Antibody variants against a Clostridium DUF1659 domain-containing protein

The target was a DUF1659 domain-containing protein from Clostridium: MTESILTRISLEVEYKAGLDKEGKDVFKKQSFIGIKEDASDEALCIIGNSIGDVLDTQIYRVSKGLKYELINL

The starting antibody Fv, numbered sequentially along each of its heavy and light chains, was: VH: EVQLVQSGAEVKKPGSSVKVSCKASGGNFSDYAISWVRQAPGQGLEWMGSIIPYFDAANYAQKFQGRVTITADESTSTAYMELSSLRSEDTAVYYCARINAYSGNLEIWGQGTLVTVSS VL: NFMLTQPHSVSESPGKTVTISCTRSSGNIENYPVYWYQQRPGSAPTTVIYRNDKRASGVPDRFSGSIDSSSNSASLTISGLKTEDEADYYCQSGDYTEKQKVFGGGTKLTVL

Backbone model:
């Protein structure tokens, strides 16, 4: 029997980090691990945008990443 | 309704430390960045640092690096700012402020805490 | 680090328009959101403008914000000036590379 076990929740923020030589937006990403399993999507969105305060930029996108391990019992 | 209530005024001697508290009412304390901003008498606003309580992650203004420690206690919904090695120029009103996570401004401000450093 | 430079004071008569400038010393101002705060004596600051040009809740539409990339500056404009607008005004921006927030030096607005 194969089961999937959630092993990691990560939060990824994407933010505007200036313009390139052609004047197009440059975006950067930063990932954070250590997200508690009971964090709601609403809370994660707030936390992700709060990271924009520390980065002092506008957050373009907040994403939640889920990693599962597949195991044979 | 969210409010930030700060600890009372303090008088300190040079070389000592002060720890100012900032208690939030209302939910979701851990999710929002809290900033500390001070204002010396007759002077402008000066950012000292911020914390995201969820990650226990603090970031400090370069000027205060090594003298300031910002912490948060989720169980009491309280942020703290401790400033060490006090000098007379540290006499100021110290504010805590909570970000609006979507608009990015410091939206909710505490009432301010006057810290006087006198020899 | 960078600095935000504001005039020390500005004054104007009721009903007129005043503009307060905020010039960034390094880095392109377009890349970093600008916020404007109002502070009356004895009170904590309150937000007037967020993200360059958006008014905070309850702020009259005679307050507006703008960015001028050519001078690397932001501006707060107050039209139809009222005596209640007399306050200190601070711009604030940051730098995601340095992870620093910086306030401008502040501008005392006097309404004569």
């Amino acid at each position: 029997m194969t089961e999937s076990i959630l092993t990691r929740i990560s939060l990824e923020v994407e933010y505007k980090a200036g313009l390139d030589k052609e004047g197009k937006d440059v975006f950067k990403k930063q990932s954070f691990i250590g997200i508690k399993e009971d964090a709601s999507d609403e809370a994660l969105c707030i936390i992700g945008n709060s990271i924009g305060d520390v980065l002092d930029t506008q957050i373009y996108r907040v994403s939640k990443g889920l990693k599962y391990e597949l195991i044979n019992l | 309704e969210v409010q930030l209530v700060q600890s009372g005024a303090e008088v300190k001697k040079p070389g000592s430390s002060v720890k100012v508290s900032c208690k939030a009412s209302g939910g979701n304390f851990s999710d929002y960045a809290i900033s500390w901003v001070r204002q010396a008498p007759g002077q402008g606003l000066e950012w000292m640092g911020s914390i995201i309580p969820y990650f226990d992650a603090a970031n400090y203004a370069q000027k205060f690096q090594g003298r300031v420690t910002i912490t948060a206690d989720e169980s009491t919904s309280t942020a703290y700012m401790e400033l060490s090695s006090l000098r007379s120029e540290d006499t100021a009103v110290y504010y805590c402020a909570r970000i609006n996570a979507y608009s990015g401004n410091l939206e909710i401000w505490g009432q301010g805490t006057l810290v006087t450093v006198s020899s | 680090n960078f600095m935000l430079t504001q005039p020390h004071s500005v004054s104007e008569s009721p009903g007129k328009t005043v503009t307060i400038s905020c010039t960034r010393s390094s880095g392109n101002i377009e890349n970093y959101p600008v916020y404007w705060y109002q502070q009356r004596p004895g009170s904590a600051p309150t937000t007037v403008i967020y993200r360059n040009d958006k008014r905070a809740s309850g702020v009259p539409d005679r307050f507006s914000g703008s960015i001028d990339s050519s001078s690397n500056s932001a501006s707060l404009t107050i039209s139809g000036l009222k005596t209640e607008d007399e306050a200190d005004y601070y711009c604030q921006s940051g730098d995601y590379t340095e992870k620093q927030k910086v306030f401008g030096g502040g501008t005392k607005l006097t309404v004569l």

All structures and binding effects described here were inferred by computation, not measured.

Round 1. The swap heavy I52L, in CDR-H2, was predicted to be beneficial. Isoleucine had rested against target I51 and V54, whereas leucine met S50 and I51 on the same helix. Heavy F55 also reached target L11, and heavy N59 hydrogen-bonded to target D56, although heavy A33 lost its backbone bond to target S50. Leucine's different branching probably suited the helix better, and this variant became the running best.

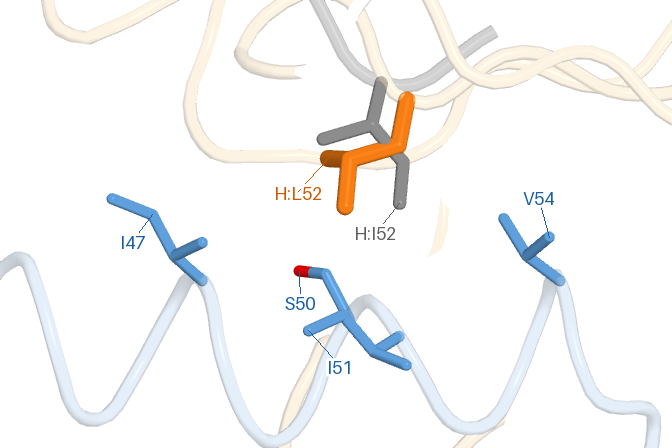
Heavy I52L, with the old side chain in gray, the new one in orange, and target I47, S50, I51 and V54 in blue. Throughout, dashed lines are the polar contacts of just the one model drawn; the text goes by what most predictions agree on, which may be fewer bonds.

Round 2. Light Y32F, in CDR-L1, was predicted to be neutral. Neither ring made a lasting contact with the target, which may explain why the hydroxyl was dispensable. The running best kept its tyrosine.

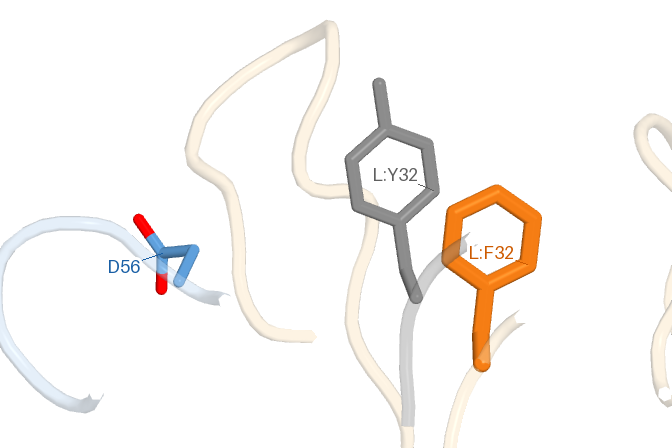
Light Y32F, shown with target D56.

Round 3. Light P33R, in the same loop, was expected to make little difference. Proline and arginine alike only grazed target Q58, so the added charge found no evident partner. Target D56 traded a hydrogen bond with heavy N59 for one with the backbone of light D95. The swap was set aside.

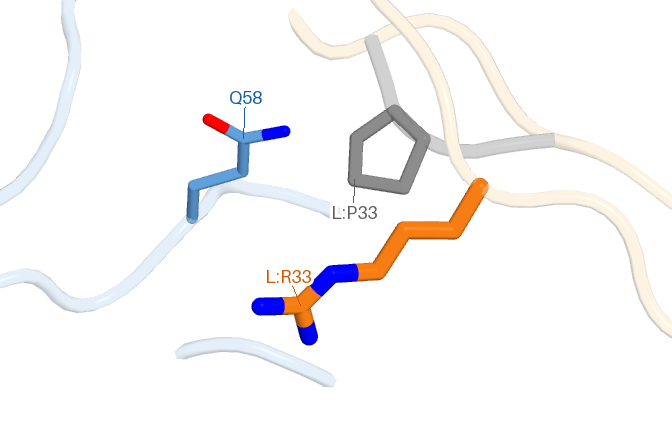
Light P33R, shown with target Q58.

Round 4. For light N31D, also in CDR-L1, the prediction was neutral. Asparagine had leaned on target K16, while aspartate merely brushed target L19. The new negative charge formed no salt bridge with that lysine, and the running best stood.

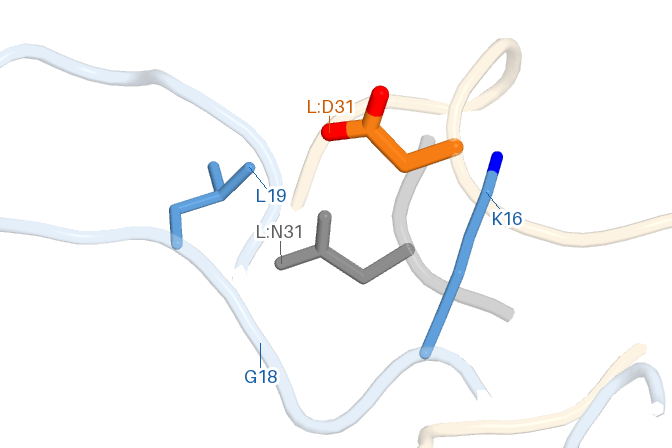
Light N31D with target K16, G18 and L19.

Round 5. Heavy S50D/light K99Q, in CDR-H2 and CDR-L3 respectively, was predicted to bind better. Both original residues had only skimmed the target. Now heavy D50 sat against target V54 and light Q99 against target L55, while light R51 gained a salt bridge to target D53. The hydrogen bond from heavy N59 to target D56 was lost. This comparison could not divide the credit between the swaps, and both entered the running best.

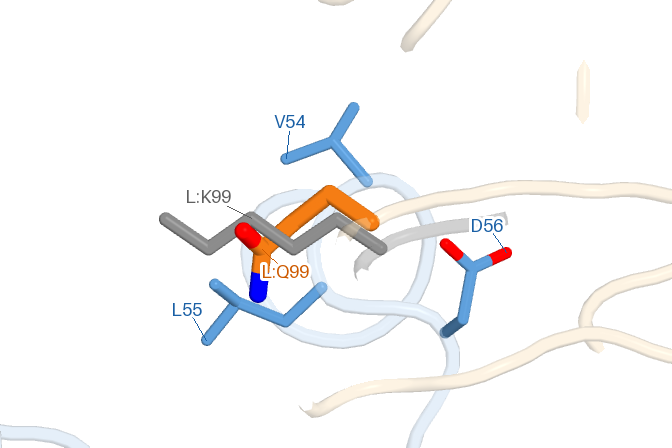
Light K99Q with target V54, L55 and D56.

Round 6. Heavy L52Y was predicted to be strongly deleterious. Leucine had fitted against target S50 and I51, but with tyrosine the antibody could not be placed reliably. The large ring plausibly needed more room than the helix allowed. Leucine stayed.

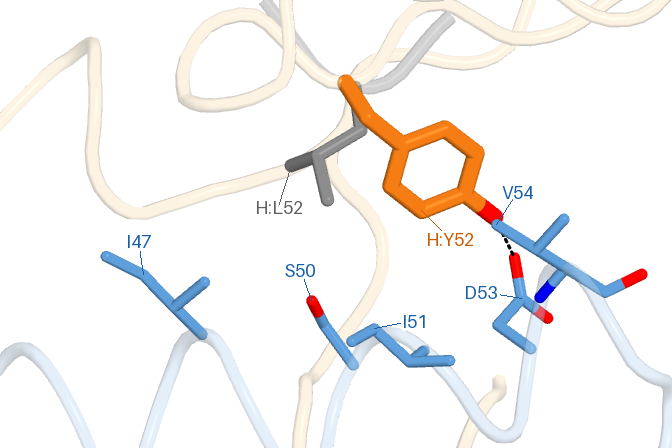
Heavy L52Y with target I47, S50, I51, D53 and V54.

Round 7. Heavy Y102K, in CDR-H3, was expected to hurt. Tyrosine had covered C45, I46 and N49 on the target helix, whereas lysine scarcely reached N49. The salt bridge between light K101 and target D56 also disappeared. A flexible, charged chain seemed a poor substitute for a broad ring on this partly hydrophobic surface, and the swap was dropped.

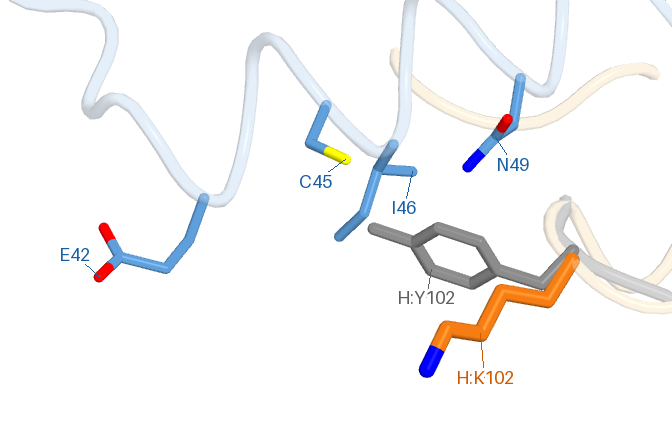
Heavy Y102K with target E42, C45, I46 and N49.

Round 8. Heavy D31Y, in CDR-H1, was predicted to bind about as well as the running best. Both residues touched target I47 and hydrogen-bonded to target S50 through their own backbone, an interaction that needs no particular side chain. Tyrosine added contact with target A43 and I46, but light Q100 lost its backbone bond to target D56. The extra coverage brought no net predicted gain, so aspartate remained.

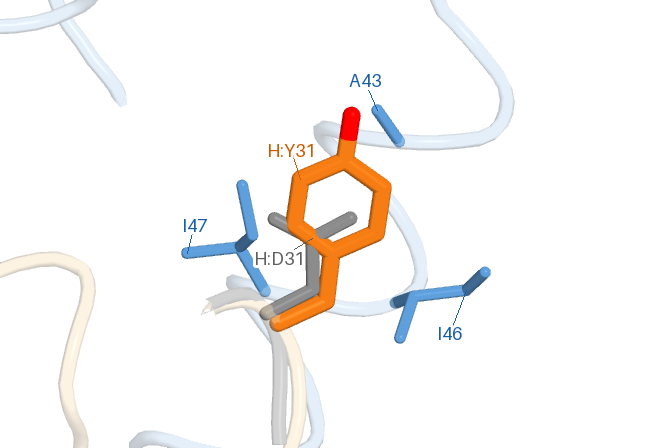
Heavy D31Y with target A43, I46 and I47.

Round 9. Heavy A101Q/light Q99H, in CDR-H3 and CDR-L3, was predicted to bind far worse. Heavy A101 had contacted target I46, and light Q99 target L55. The variant yielded no trustworthy arrangement of the complex, so this round could not show which swap was responsible. Neither was kept.

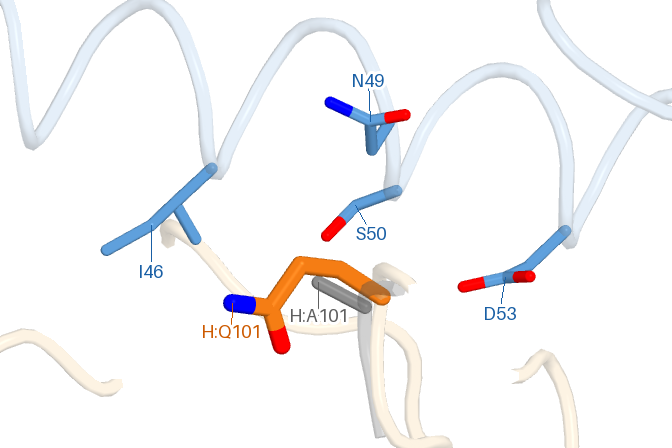
Heavy A101Q from the paired swap, with target I46, N49, S50 and D53.

Round 10. Heavy A101Q alone was expected to hurt greatly. Glutamine retained alanine's contact with target I46 and extended to N49 and S50. However, heavy Y102 came off target I46, and light R51 and Q100 lost their bonds to target D53 and D56 respectively. The longer side chain apparently made its contacts at the expense of the wider fit. This swap was thus enough for a large predicted loss, leaving the effect of light Q99H unknown. Alanine was retained.

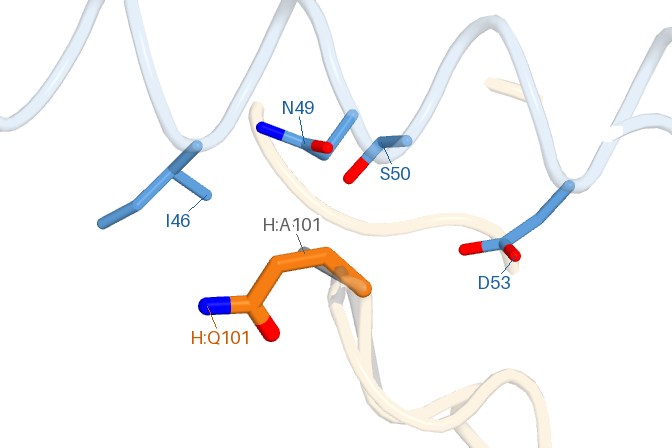
Heavy A101Q alone, with target I46, N49, S50 and D53.

Round 11. Heavy Y54V, in CDR-H2, was predicted to be deleterious. Tyrosine had spanned target loop residues I35 and K36 and helix residue I47, hydrogen-bonding to the K36 backbone. Valine, short and without a hydroxyl, made only glancing contact with target I47, and heavy E74 lost its salt bridge to target K36. New light-chain contacts at target K16 and G18 evidently did not compensate. The running best was unchanged.

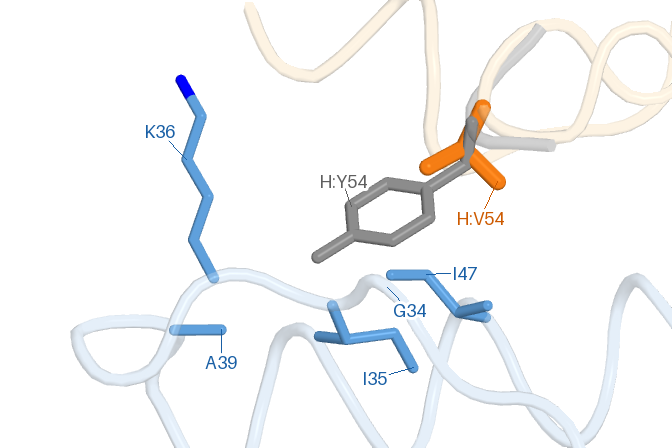
Heavy Y54V with target G34, I35, K36, A39 and I47.

Round 12. With light Q99K, which restored the original lysine, the design was predicted to bind worse. Glutamine had lain against target L55, but lysine found no stable partner. Target D56 gained a bond to the backbone of light G94 while losing those to light Q100 and K101. Because heavy D50 was still present, this comparison showed that glutamine itself contributed in that background, perhaps by seating CDR-L3 better. Glutamine stayed.

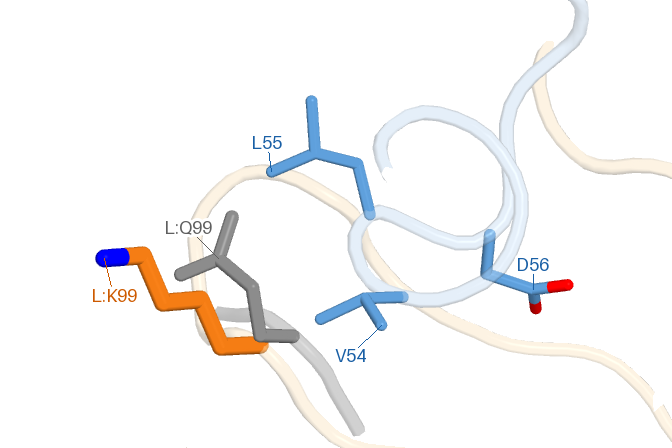
Light Q99K with target V54, L55 and D56.

Round 13. Light G94N, in CDR-L3, was expected to help. Glycine had hardly met target D56, whereas asparagine hydrogen-bonded to it, an amide being a natural donor to a carboxylate. Heavy F55 regained target L11, and heavy N59 settled against target V54. These gains seemingly outweighed the approach of heavy D50 to the like-charged target D56, along with lost contacts from light R51 to target D53 and Q58 and from light Y96 to target A17. The swap joined the running best.

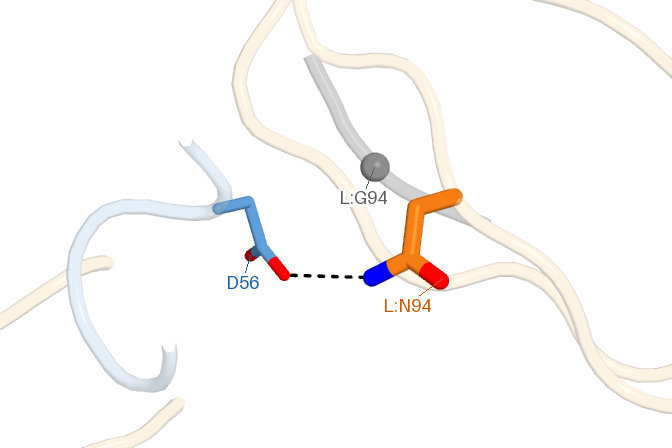
Light G94N, shown with target D56.

Round 14. Heavy A101L was predicted to be strongly deleterious. Alanine had nestled against target I46, but the leucine variant had no dependable placement from which to read contacts. Since polar glutamine and nonpolar leucine both fared badly, size was the likelier problem than polarity. The swap was discarded.

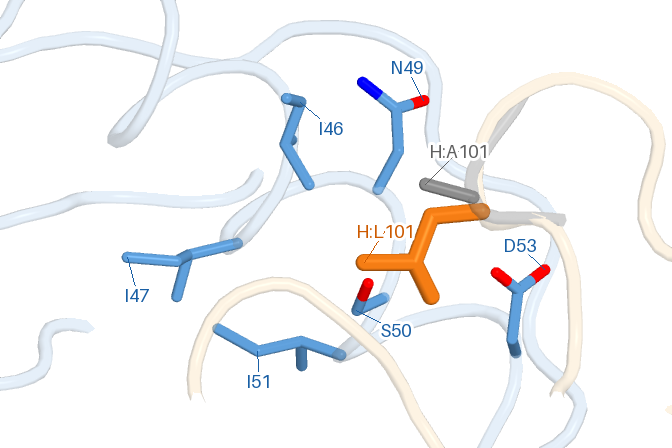
Heavy A101L laid onto the earlier design's pose, with target I46, I47, N49, S50, I51 and D53.

Round 15. Heavy A57L, in CDR-H2, was predicted to be beneficial. Alanine had only just reached target V54, while leucine engaged F32 on a target strand and I51 and L55 on the helix. It probably filled a hydrophobic space that the methyl group had left open. The swap was carried forward.

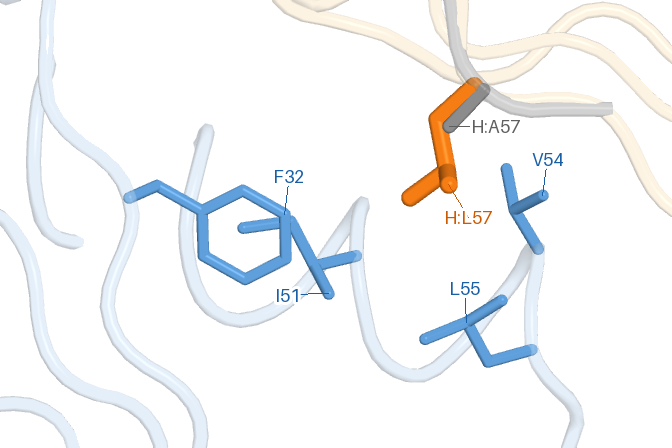
Heavy A57L with target F32, I51, V54 and L55.

The best design overall combined heavy S50D/I52L/A57L with light G94N/K99Q. It was predicted to bind far better than the start, with a confidently modelled interface.

Its sequence was: VH: EVQLVQSGAEVKKPGSSVKVSCKASGGNFSDYAISWVRQAPGQGLEWMGDILPYFDLANYAQKFQGRVTITADESTSTAYMELSSLRSEDTAVYYCARINAYSGNLEIWGQGTLVTVSS VL: NFMLTQPHSVSESPGKTVTISCTRSSGNIENYPVYWYQQRPGSAPTTVIYRNDKRASGVPDRFSGSIDSSSNSASLTISGLKTEDEADYYCQSNDYTEQQKVFGGGTKLTVL

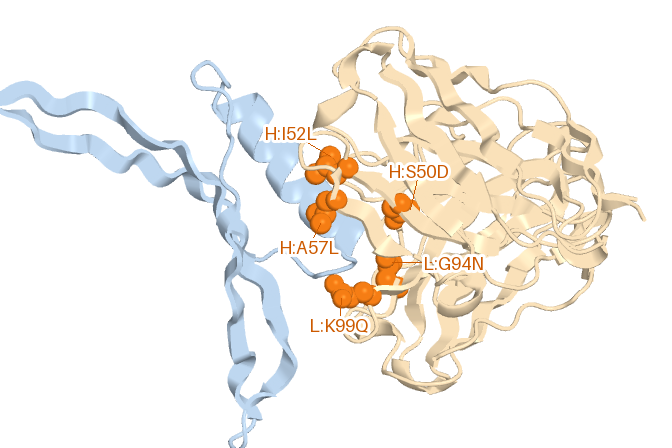
The whole final complex, with the target in pale blue, the binder in pale orange, and side chains that differ from the start as orange spheres.

The predictions favored a binder that covered the target's helix and neighboring hydrophobic residues with well-sized side chains. That meant leucines at heavy 52 and 57, alongside the unvaried heavy F55, and tyrosines at heavy 54 and 102, the former also bonding to the target K36 backbone. Around target L55 and D56, they favored neutral amides at light 94 and 99, with light K101 supplying a salt bridge. Heavy D50 was part of this combination, but its own value remained unresolved.

The swaps tried at heavy 31 and light 31 to 33 offered no predicted advantage. The changes to avoid, according to the predictions, were enlarging the alanine at heavy 101, placing a bulky ring at heavy 52, giving up the tyrosine at heavy 54 or 102, and putting lysine at light 99. Added bulk was expected to help where room appeared to be available, as at heavy 57, and to hurt where the binder already fitted closely against the helix.